Researcher: The target is sirohydrochlorin cobaltochelatase from Pseudomonadota.

Target sequence: MPKTALILFAHGARDPDWAEPMRRVCAFVREQAPDRRVELAFLEFMTPELRECAELLLGEGFERIVVLPMFIARGGHLKRDVPLLLDELRRCHPQAQFELGAAVGEADSVVQAMARHALALVEG

Starting minibinder: STPEEESDRAIAAIAARLAELAAMKPEDLTQQDFDDLMKRILAALKNAPNDEHELILLILHIAFADLNYEWRKEMEERQ

Predicted structure:
Amino acid sequence: MPKTALILFAHGARDPDWAEPMRRVCAFVREQAPDRRVELAFLEFMTPELRECAELLLGEGFERIVVLPMFIARGGHLKRDVPLLLDELRRCHPQAQFELGAAVGEADSVVQAMARHALALVEG
Amino acid sequence: STPEEESDRAIAAIAARLAELAAMKPEDLTQQDFDDLMKRILAALKNAPNDEHELILLILHIAFADLNYEWRKEMEERQ
Repeated sequence: MPKTALILFAHGARDPDWAEPMRRVCAFVREQAPDRRVELAFLEFMTPELRECAELLLGEGFERIVVLPMFIARGGHLKRDVPLLLDELRRCHPQAQFELGAAVGEADSVVQAMARHALALVEG
Repeated sequence: STPEEESDRAIAAIAARLAELAAMKPEDLTQQDFDDLMKRILAALKNAPNDEHELILLILHIAFADLNYEWRKEMEERQ
């Protein structure tokens, strides 16, 4: 099995406080999977950006990088921008495997959590 | 009121404001409108009374970030 790392890929912002909820998510994932390499990278404004993070992992011997977009959906500009970033990484690093996961908002477990909350408001 | 009731009200207010921003014409919005909502979301996350409320607020945080990014890119294209 290829040496695999997970990148949680989030929006950045100029305000550093923006990242704290995503850093908490990353910490929680690391706690649940202590044997898995998990990193948080940003689309813009904050370091590491996706390319920087991916290249660091490749330099450490990782062969497969799974990118999970921390997005509700990939609409509009995200639908174009994110695949272009991965295509550039694949071109620059043809020996590595780059997988782009579905946006986190499309996951059944996230949809079910939203549904469960809505039902709790009605039923108590 | 209880912490759960306070968090429910914060969630509703954040969701309503997010919907309002999504419905407005891009040229009628500023980065300040988004920054103000960001601060409200971050404050609500600090005060989340349990994991269920925190999860909903994290979903709103991500939805907000999607909207802000798309708005900025739309404005860049119009310049």

Modeller: All structures and effects on binding described here come from prediction, not from laboratory measurement.

Researcher: The first design is Ile59→Leu, in the binder's third helix. The isoleucine rests against the target's Val110 and Met114. What happens?

Modeller: The predicted effect is neutral, so the starting design remains the current lead. Leucine reaches the same residues, suggesting that this hydrophobic patch accepts either branching pattern.

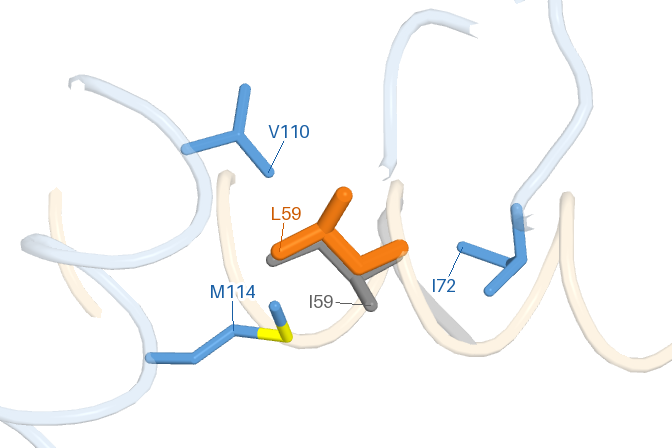
Ile59→Leu beside target Ile72, Val110 and Met114, with the old side chain gray, the new one orange and target residues blue. These views use one predicted model apiece and draw its polar contacts as dashes; the text follows the consensus of the predictions, so the two can differ.

Researcher: What about Ala65→Lys? This helix 3 alanine lies against the target's His11 and Trp18.

Modeller: That has a strongly negative predicted effect and is dropped. No reliable bound arrangement emerges. Burying a positive charge between those rings, without an acidic partner, is probably costly.

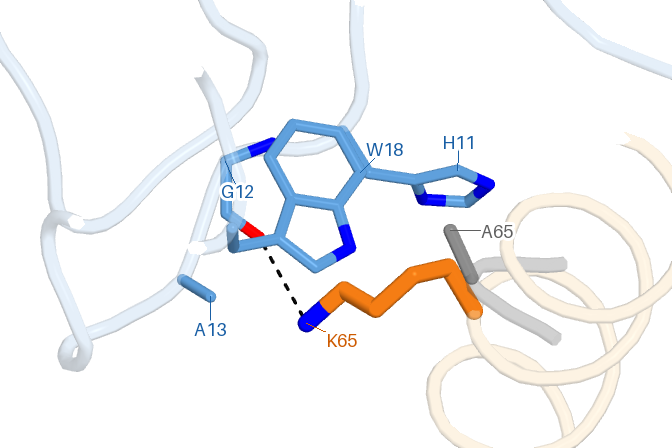
Ala65→Lys with target His11, Gly12, Ala13 and Trp18.

Researcher: Lys25→Glu changes a binder loop residue that has no stable contact with the target.

Modeller: Here the predicted effect is positive, and this becomes the current lead. Glutamate makes no lasting contact either, so the interface doesn't explain the gain. Reversing the charge might influence the binder's own loop or its overall electrostatics.

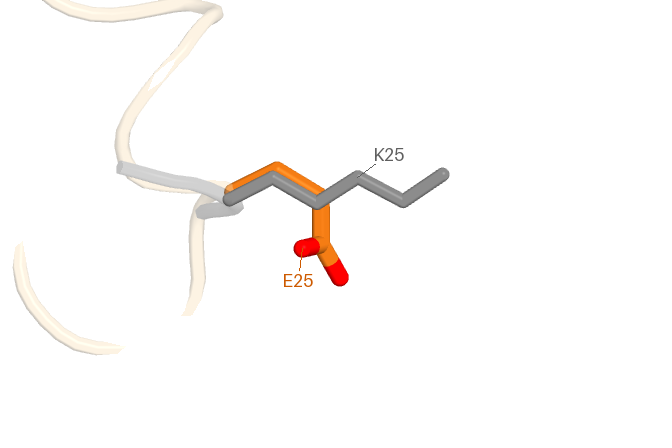
Lys25→Glu, with no target residue near enough to be drawn.

Researcher: How does Ile62→Tyr fare? The isoleucine, midway along helix 3, sits among the target's Met22, Phe71 and Ile72.

Modeller: It is discarded, with a large negative predicted effect. Tyrosine keeps Met22 and Ile72 and reaches the target's Met70 and Val104, but loses Phe71. A bulky ring with a polar hydroxyl probably fits poorly in this greasy pocket, however many neighbours it touches.

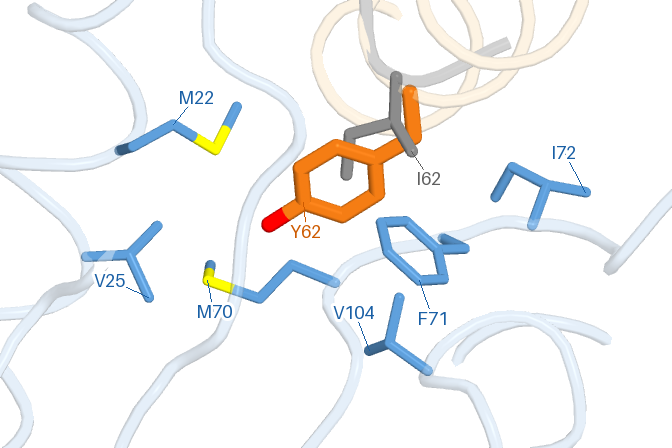
Ile62→Tyr among target Met22, Val25, Met70, Phe71, Ile72 and Val104.

Researcher: Next is Tyr69→Asn, further along helix 3. The tyrosine contacts the target's His11, Leu43, Glu44, His77 and Leu78, and hydrogen-bonds to its Asp81.

Modeller: The predicted effect is sharply negative, and Tyr69 stays. The binder can no longer be placed with confidence. Asparagine is likely too short to fill the space between those target residues or reach Asp81.

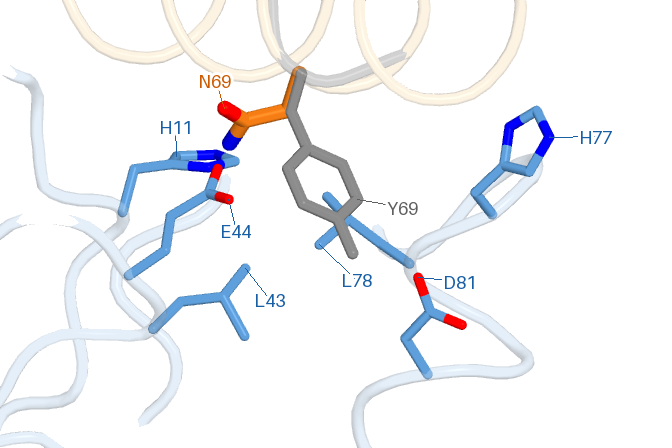
Tyr69→Asn, laid onto the earlier design's pose, with target His11, Leu43, Glu44, His77, Leu78 and Asp81.

Researcher: And Leu42→Phe, in helix 2, where leucine touches the target's Asp17 and Pro21?

Modeller: Negative in the prediction, so leucine is retained. Phenylalanine keeps Asp17 but trades Pro21 for Trp18, and the binder's Met38 loses the target's Asp15. The flat ring may sit less snugly against this target helix.

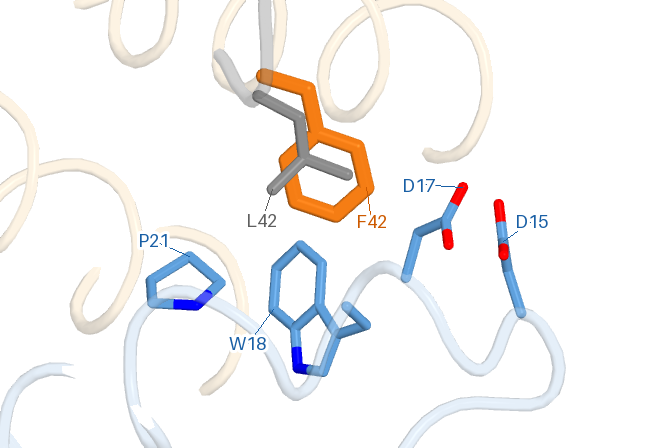
Leu42→Phe near target Asp15, Asp17, Trp18 and Pro21.

Researcher: Ala65→Met returns to the alanine beside the target's His11 and Trp18.

Modeller: The predicted effect is positive, and Met65 joins Glu25 in the current lead. Methionine touches the same rings, although some nearby contacts disappear, including that of binder His61 with the side of Trp18. A flexible, nonpolar chain probably fills the space better than alanine. That also suggests lysine's problem is its charge more than its length.

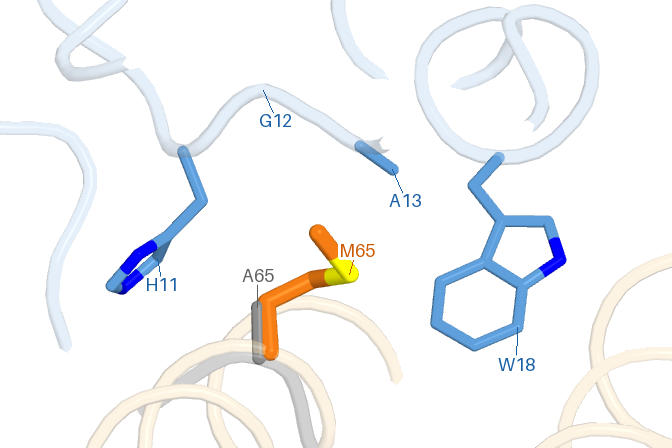
Ala65→Met with target His11, Gly12, Ala13 and Trp18.

Researcher: What does Leu45→Ala do? This helix 2 leucine leans on the target's Pro21.

Modeller: Its predicted effect is negative, and it isn't kept. Alanine makes no steady contact, and binder Ile56 and Ile62 lose the target's Met114 and Met70, respectively. Leucine seems to cover the proline and may help position the neighbouring helix.

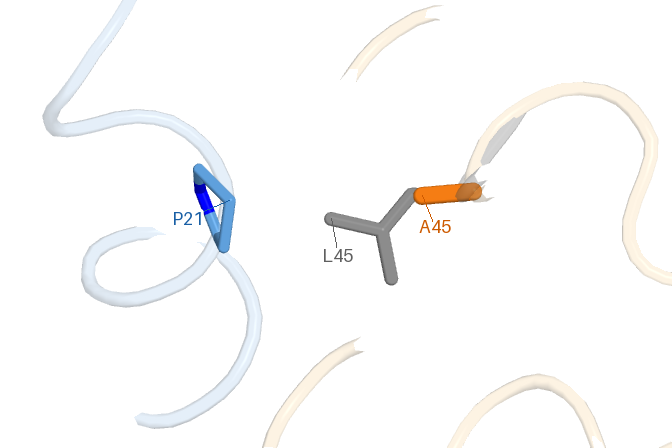
Leu45→Ala opposite target Pro21.

Researcher: Consider Glu52→Asp, early in helix 3. The glutamate hydrogen-bonds to the backbone of the target's His117.

Modeller: The prediction is essentially neutral, leaving the current lead in place. Aspartate forms a salt bridge with the target's Arg116 instead, so one polar contact apparently substitutes for another.

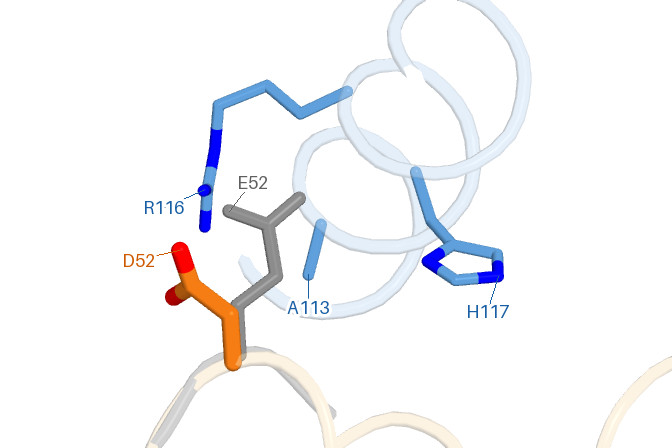
Glu52→Asp near target Ala113, Arg116 and His117.

Researcher: This design combines Leu58→Met, Ala63→Asn, Tyr69→Leu and Lys73→Met in helix 3. On the target, Leu58 touches Pro21 and Val25, and Ala63 grazes Ile72. Tyr69 occupies its site between His11 and Asp81, while Lys73 touches His77 and forms a salt bridge with Glu44.

Modeller: Together they have a strongly negative predicted effect, and none is carried forward. The complex has no dependable structure. Losing Tyr69 is a plausible cause, given the asparagine result, but the mutations can't be judged separately.

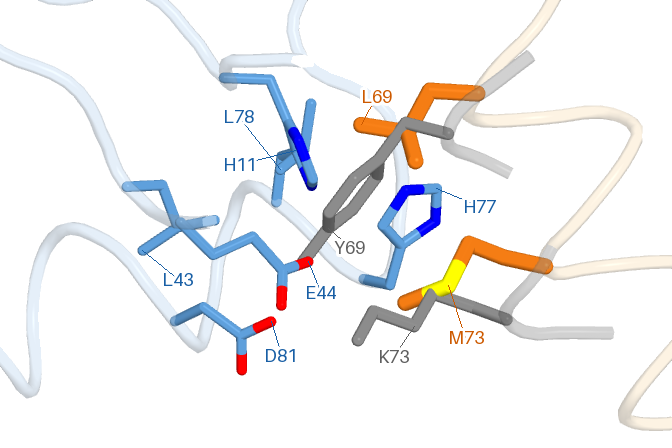
Tyr69→Leu and Lys73→Met with target His11, Leu43, Glu44, His77, Leu78 and Asp81.

Researcher: What about Ile11→Asn in the binder's first helix? The isoleucine only brushes the target's His117.

Modeller: The predicted effect is negligible, and the current lead stands. Asparagine brushes the same histidine, so this position probably contributes little to the interface.

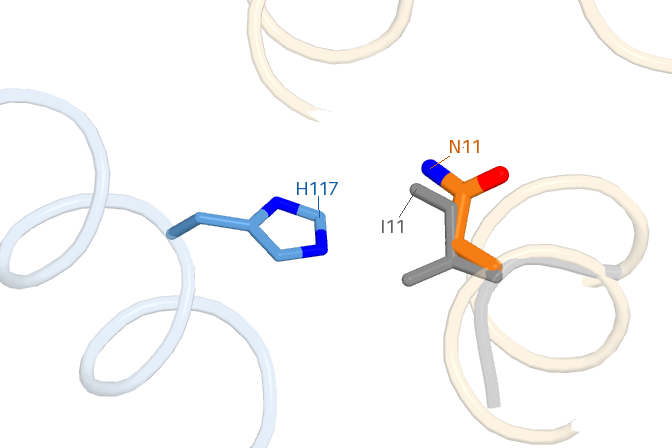
Ile11→Asn beside target His117.

Researcher: Now take Asp8→Met and Ile11→Gln in helix 1, with Phe64→Met and Glu70→Thr in helix 3. Asp8 meets the target's Leu121, Ile11 skims His117, and Phe64 touches Trp18. Glu70 lies against the target's Gly76 and His77, hydrogen-bonding to the His77 side chain and the backbone of His77 and Leu78.

Modeller: The set is rejected, its predicted effect heavily negative. The binder's placement becomes uncertain. Threonine may be too short to preserve glutamate's hydrogen bonds, though this design can't single out one mutation.

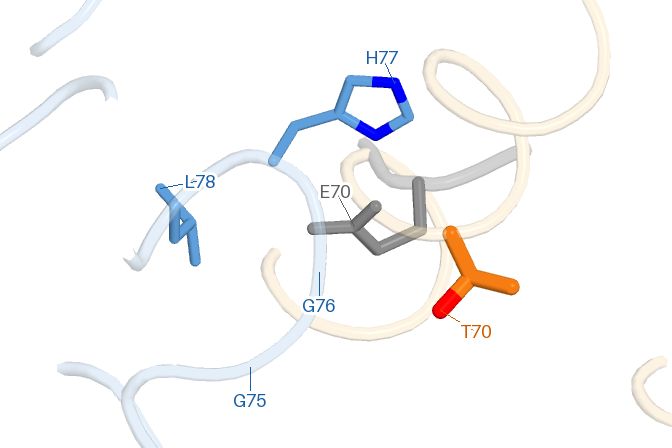
Glu70→Thr, laid onto the earlier design's pose, with target Gly75, Gly76, His77 and Leu78.

Researcher: And Glu70→Leu alone, replacing that glutamate bonded to the target's His77 and Leu78?

Modeller: The predicted effect is strongly negative, so Glu70 stays. Leucine only skims the target's His77, the hydrogen bonds vanish, and binder Glu77 stops resting against that histidine. Backbone NH groups at the start of a helix often favor a carboxylate, which likely explains why a hydrocarbon can't substitute here.

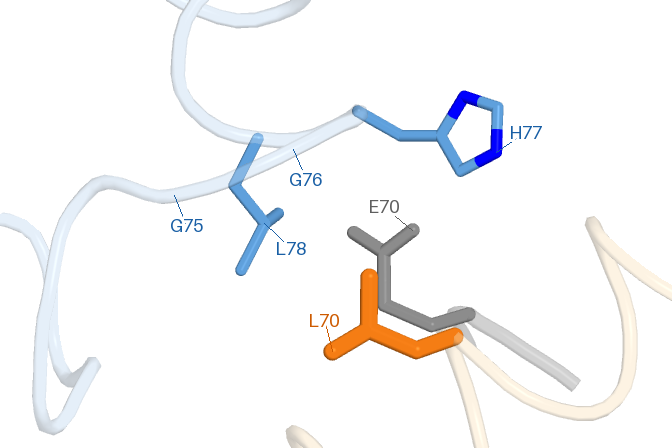
Glu70→Leu with target Gly75, Gly76, His77 and Leu78.

Researcher: Leu55→Arg changes a helix 3 leucine that sits against the target's Ala113.

Modeller: It comes out negative in the prediction and is set aside. Arginine finds no stable partner. A small nonpolar patch probably offers little to a long, charged side chain.

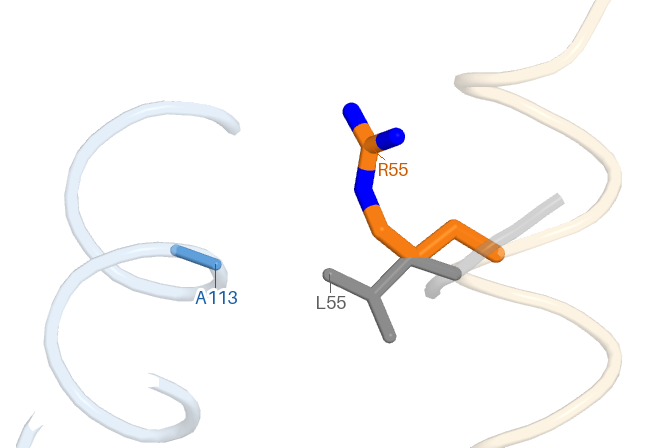
Leu55→Arg opposite target Ala113.

Researcher: How about His61→Ser? This helix 3 histidine hydrogen-bonds to the backbone of the target's Trp18 and touches Pro21.

Modeller: A negative predicted effect means histidine is retained. Serine touches Trp18 but loses both the hydrogen bond and Pro21, presumably because it lacks the reach and the ring surface.

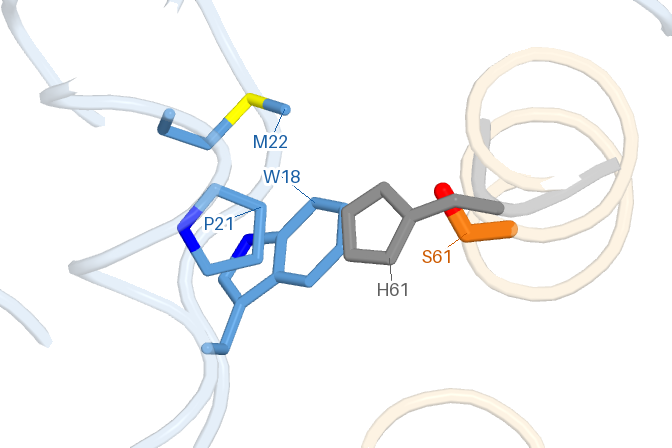
His61→Ser near target Trp18, Pro21 and Met22.

Researcher: Phe64→Ala removes the helix 3 ring that touches the target's Trp18.

Modeller: The predicted effect is about neutral, so the current lead is unchanged. Alanine has no lasting target contact, but binder Asp35 and Leu42 now meet Trp18. They may compensate, making the phenylalanine dispensable.

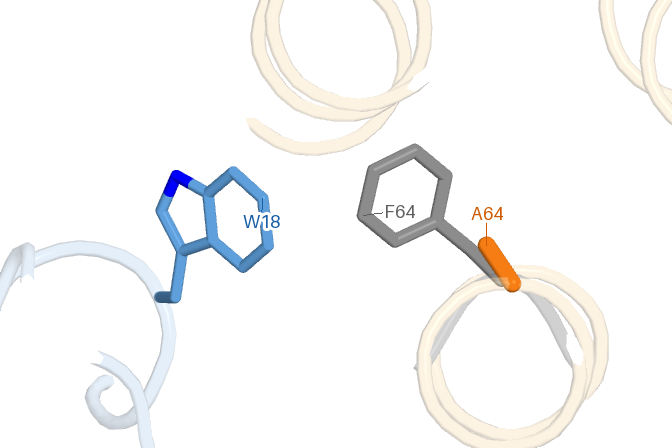
Phe64→Ala beside target Trp18.

Researcher: Another design pairs Asp35→Glu in helix 2 with Ile56→Leu, Ile62→Leu and Phe64→Leu in helix 3. On the target, Asp35 grazes Trp18, Ile56 touches Met114 and His117, Ile62 contacts Met22, Met70, Phe71 and Ile72, and Phe64 meets Trp18.

Modeller: The combined predicted effect is positive, and the whole set enters the current lead. Glu35 settles against Trp18, while Leu64 makes no steady contact. Leu56 keeps His117 but not Met114, and Leu62 keeps its pocket apart from Phe71. Binder Ile59 also gains the target's Ile72. Subtle repacking may be responsible, and leucine generally suits helices better than isoleucine, but no single mutation can take the credit.

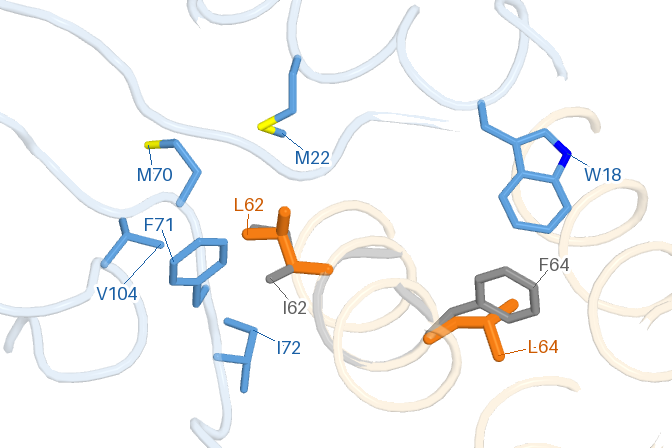
Ile62→Leu and Phe64→Leu with target Trp18, Met22, Met70, Phe71, Ile72 and Val104.

Researcher: What happens with His61→Tyr? The histidine still bonds to the backbone of the target's Trp18 and touches Pro21.

Modeller: There is no clear predicted effect, and His61 stays. Tyrosine preserves both interactions and adds the target's Met22, while binder Leu58 loses Val25. Together with serine, this suggests that the position wants a ring able to donate a hydrogen bond.

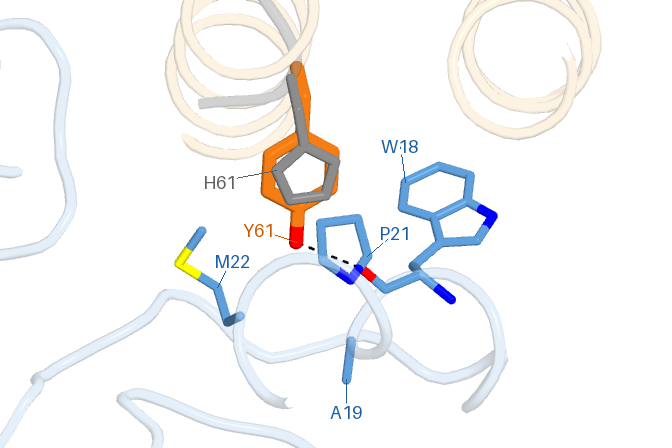
His61→Tyr with target Trp18, Ala19, Pro21 and Met22.

Researcher: Which design is best overall?

Modeller: The one carrying Lys25→Glu, Asp35→Glu, Ile56→Leu, Ile62→Leu, Phe64→Leu and Ala65→Met. Its predicted binding is far better than the starting design's, and its interface is modelled with confidence.

Final sequence: STPEEESDRAIAAIAARLAELAAMEPEDLTQQDFEDLMKRILAALKNAPNDEHELLLLILHLALMDLNYEWRKEMEERQ

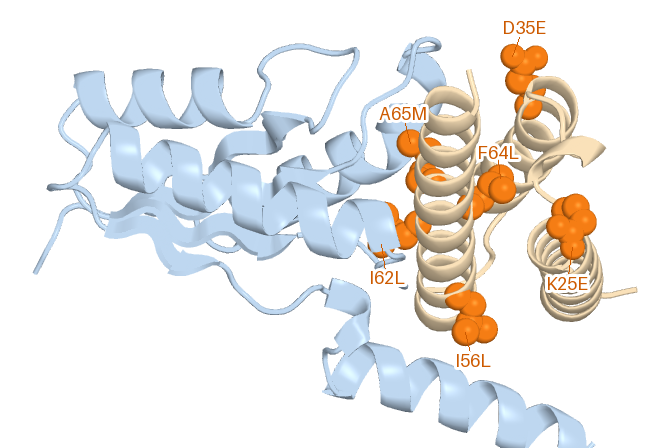
The final complex, with the target pale blue, the binder pale orange and side chains that differ from the start as orange spheres.

Researcher: So what does this target want from a binder?

Modeller: The predictions favor an interface carried mainly by helix 3, with precise polar contacts beside a nonpolar stretch. Tyr69 fills the site around the target's His11 and Leu78 and bonds to Asp81, while Glu70 engages the target's His77 and Leu78 backbone. Every design replacing either has a strongly negative predicted effect. Binder Asp66, Arg72 and Glu77 add polar contacts nearby, but their importance is untested.

Along the nonpolar stretch, the predictions favor methionine at binder position 65, leucine or isoleucine at 59 and 62, and leucine at 42, 45 and 55. Position 61 suits histidine or tyrosine, either of which reaches the backbone of the target's Trp18. Binder positions 11, 52 and 64 appear more forgiving, and glutamate is favored at 25 for reasons the contacts don't reveal.

The changes to avoid, according to the predictions, are positive charges at 55 or 65, aromatic bulk at 42 or 62, and small side chains at 45 or 61. Above all, they favor keeping Tyr69 and Glu70 in place.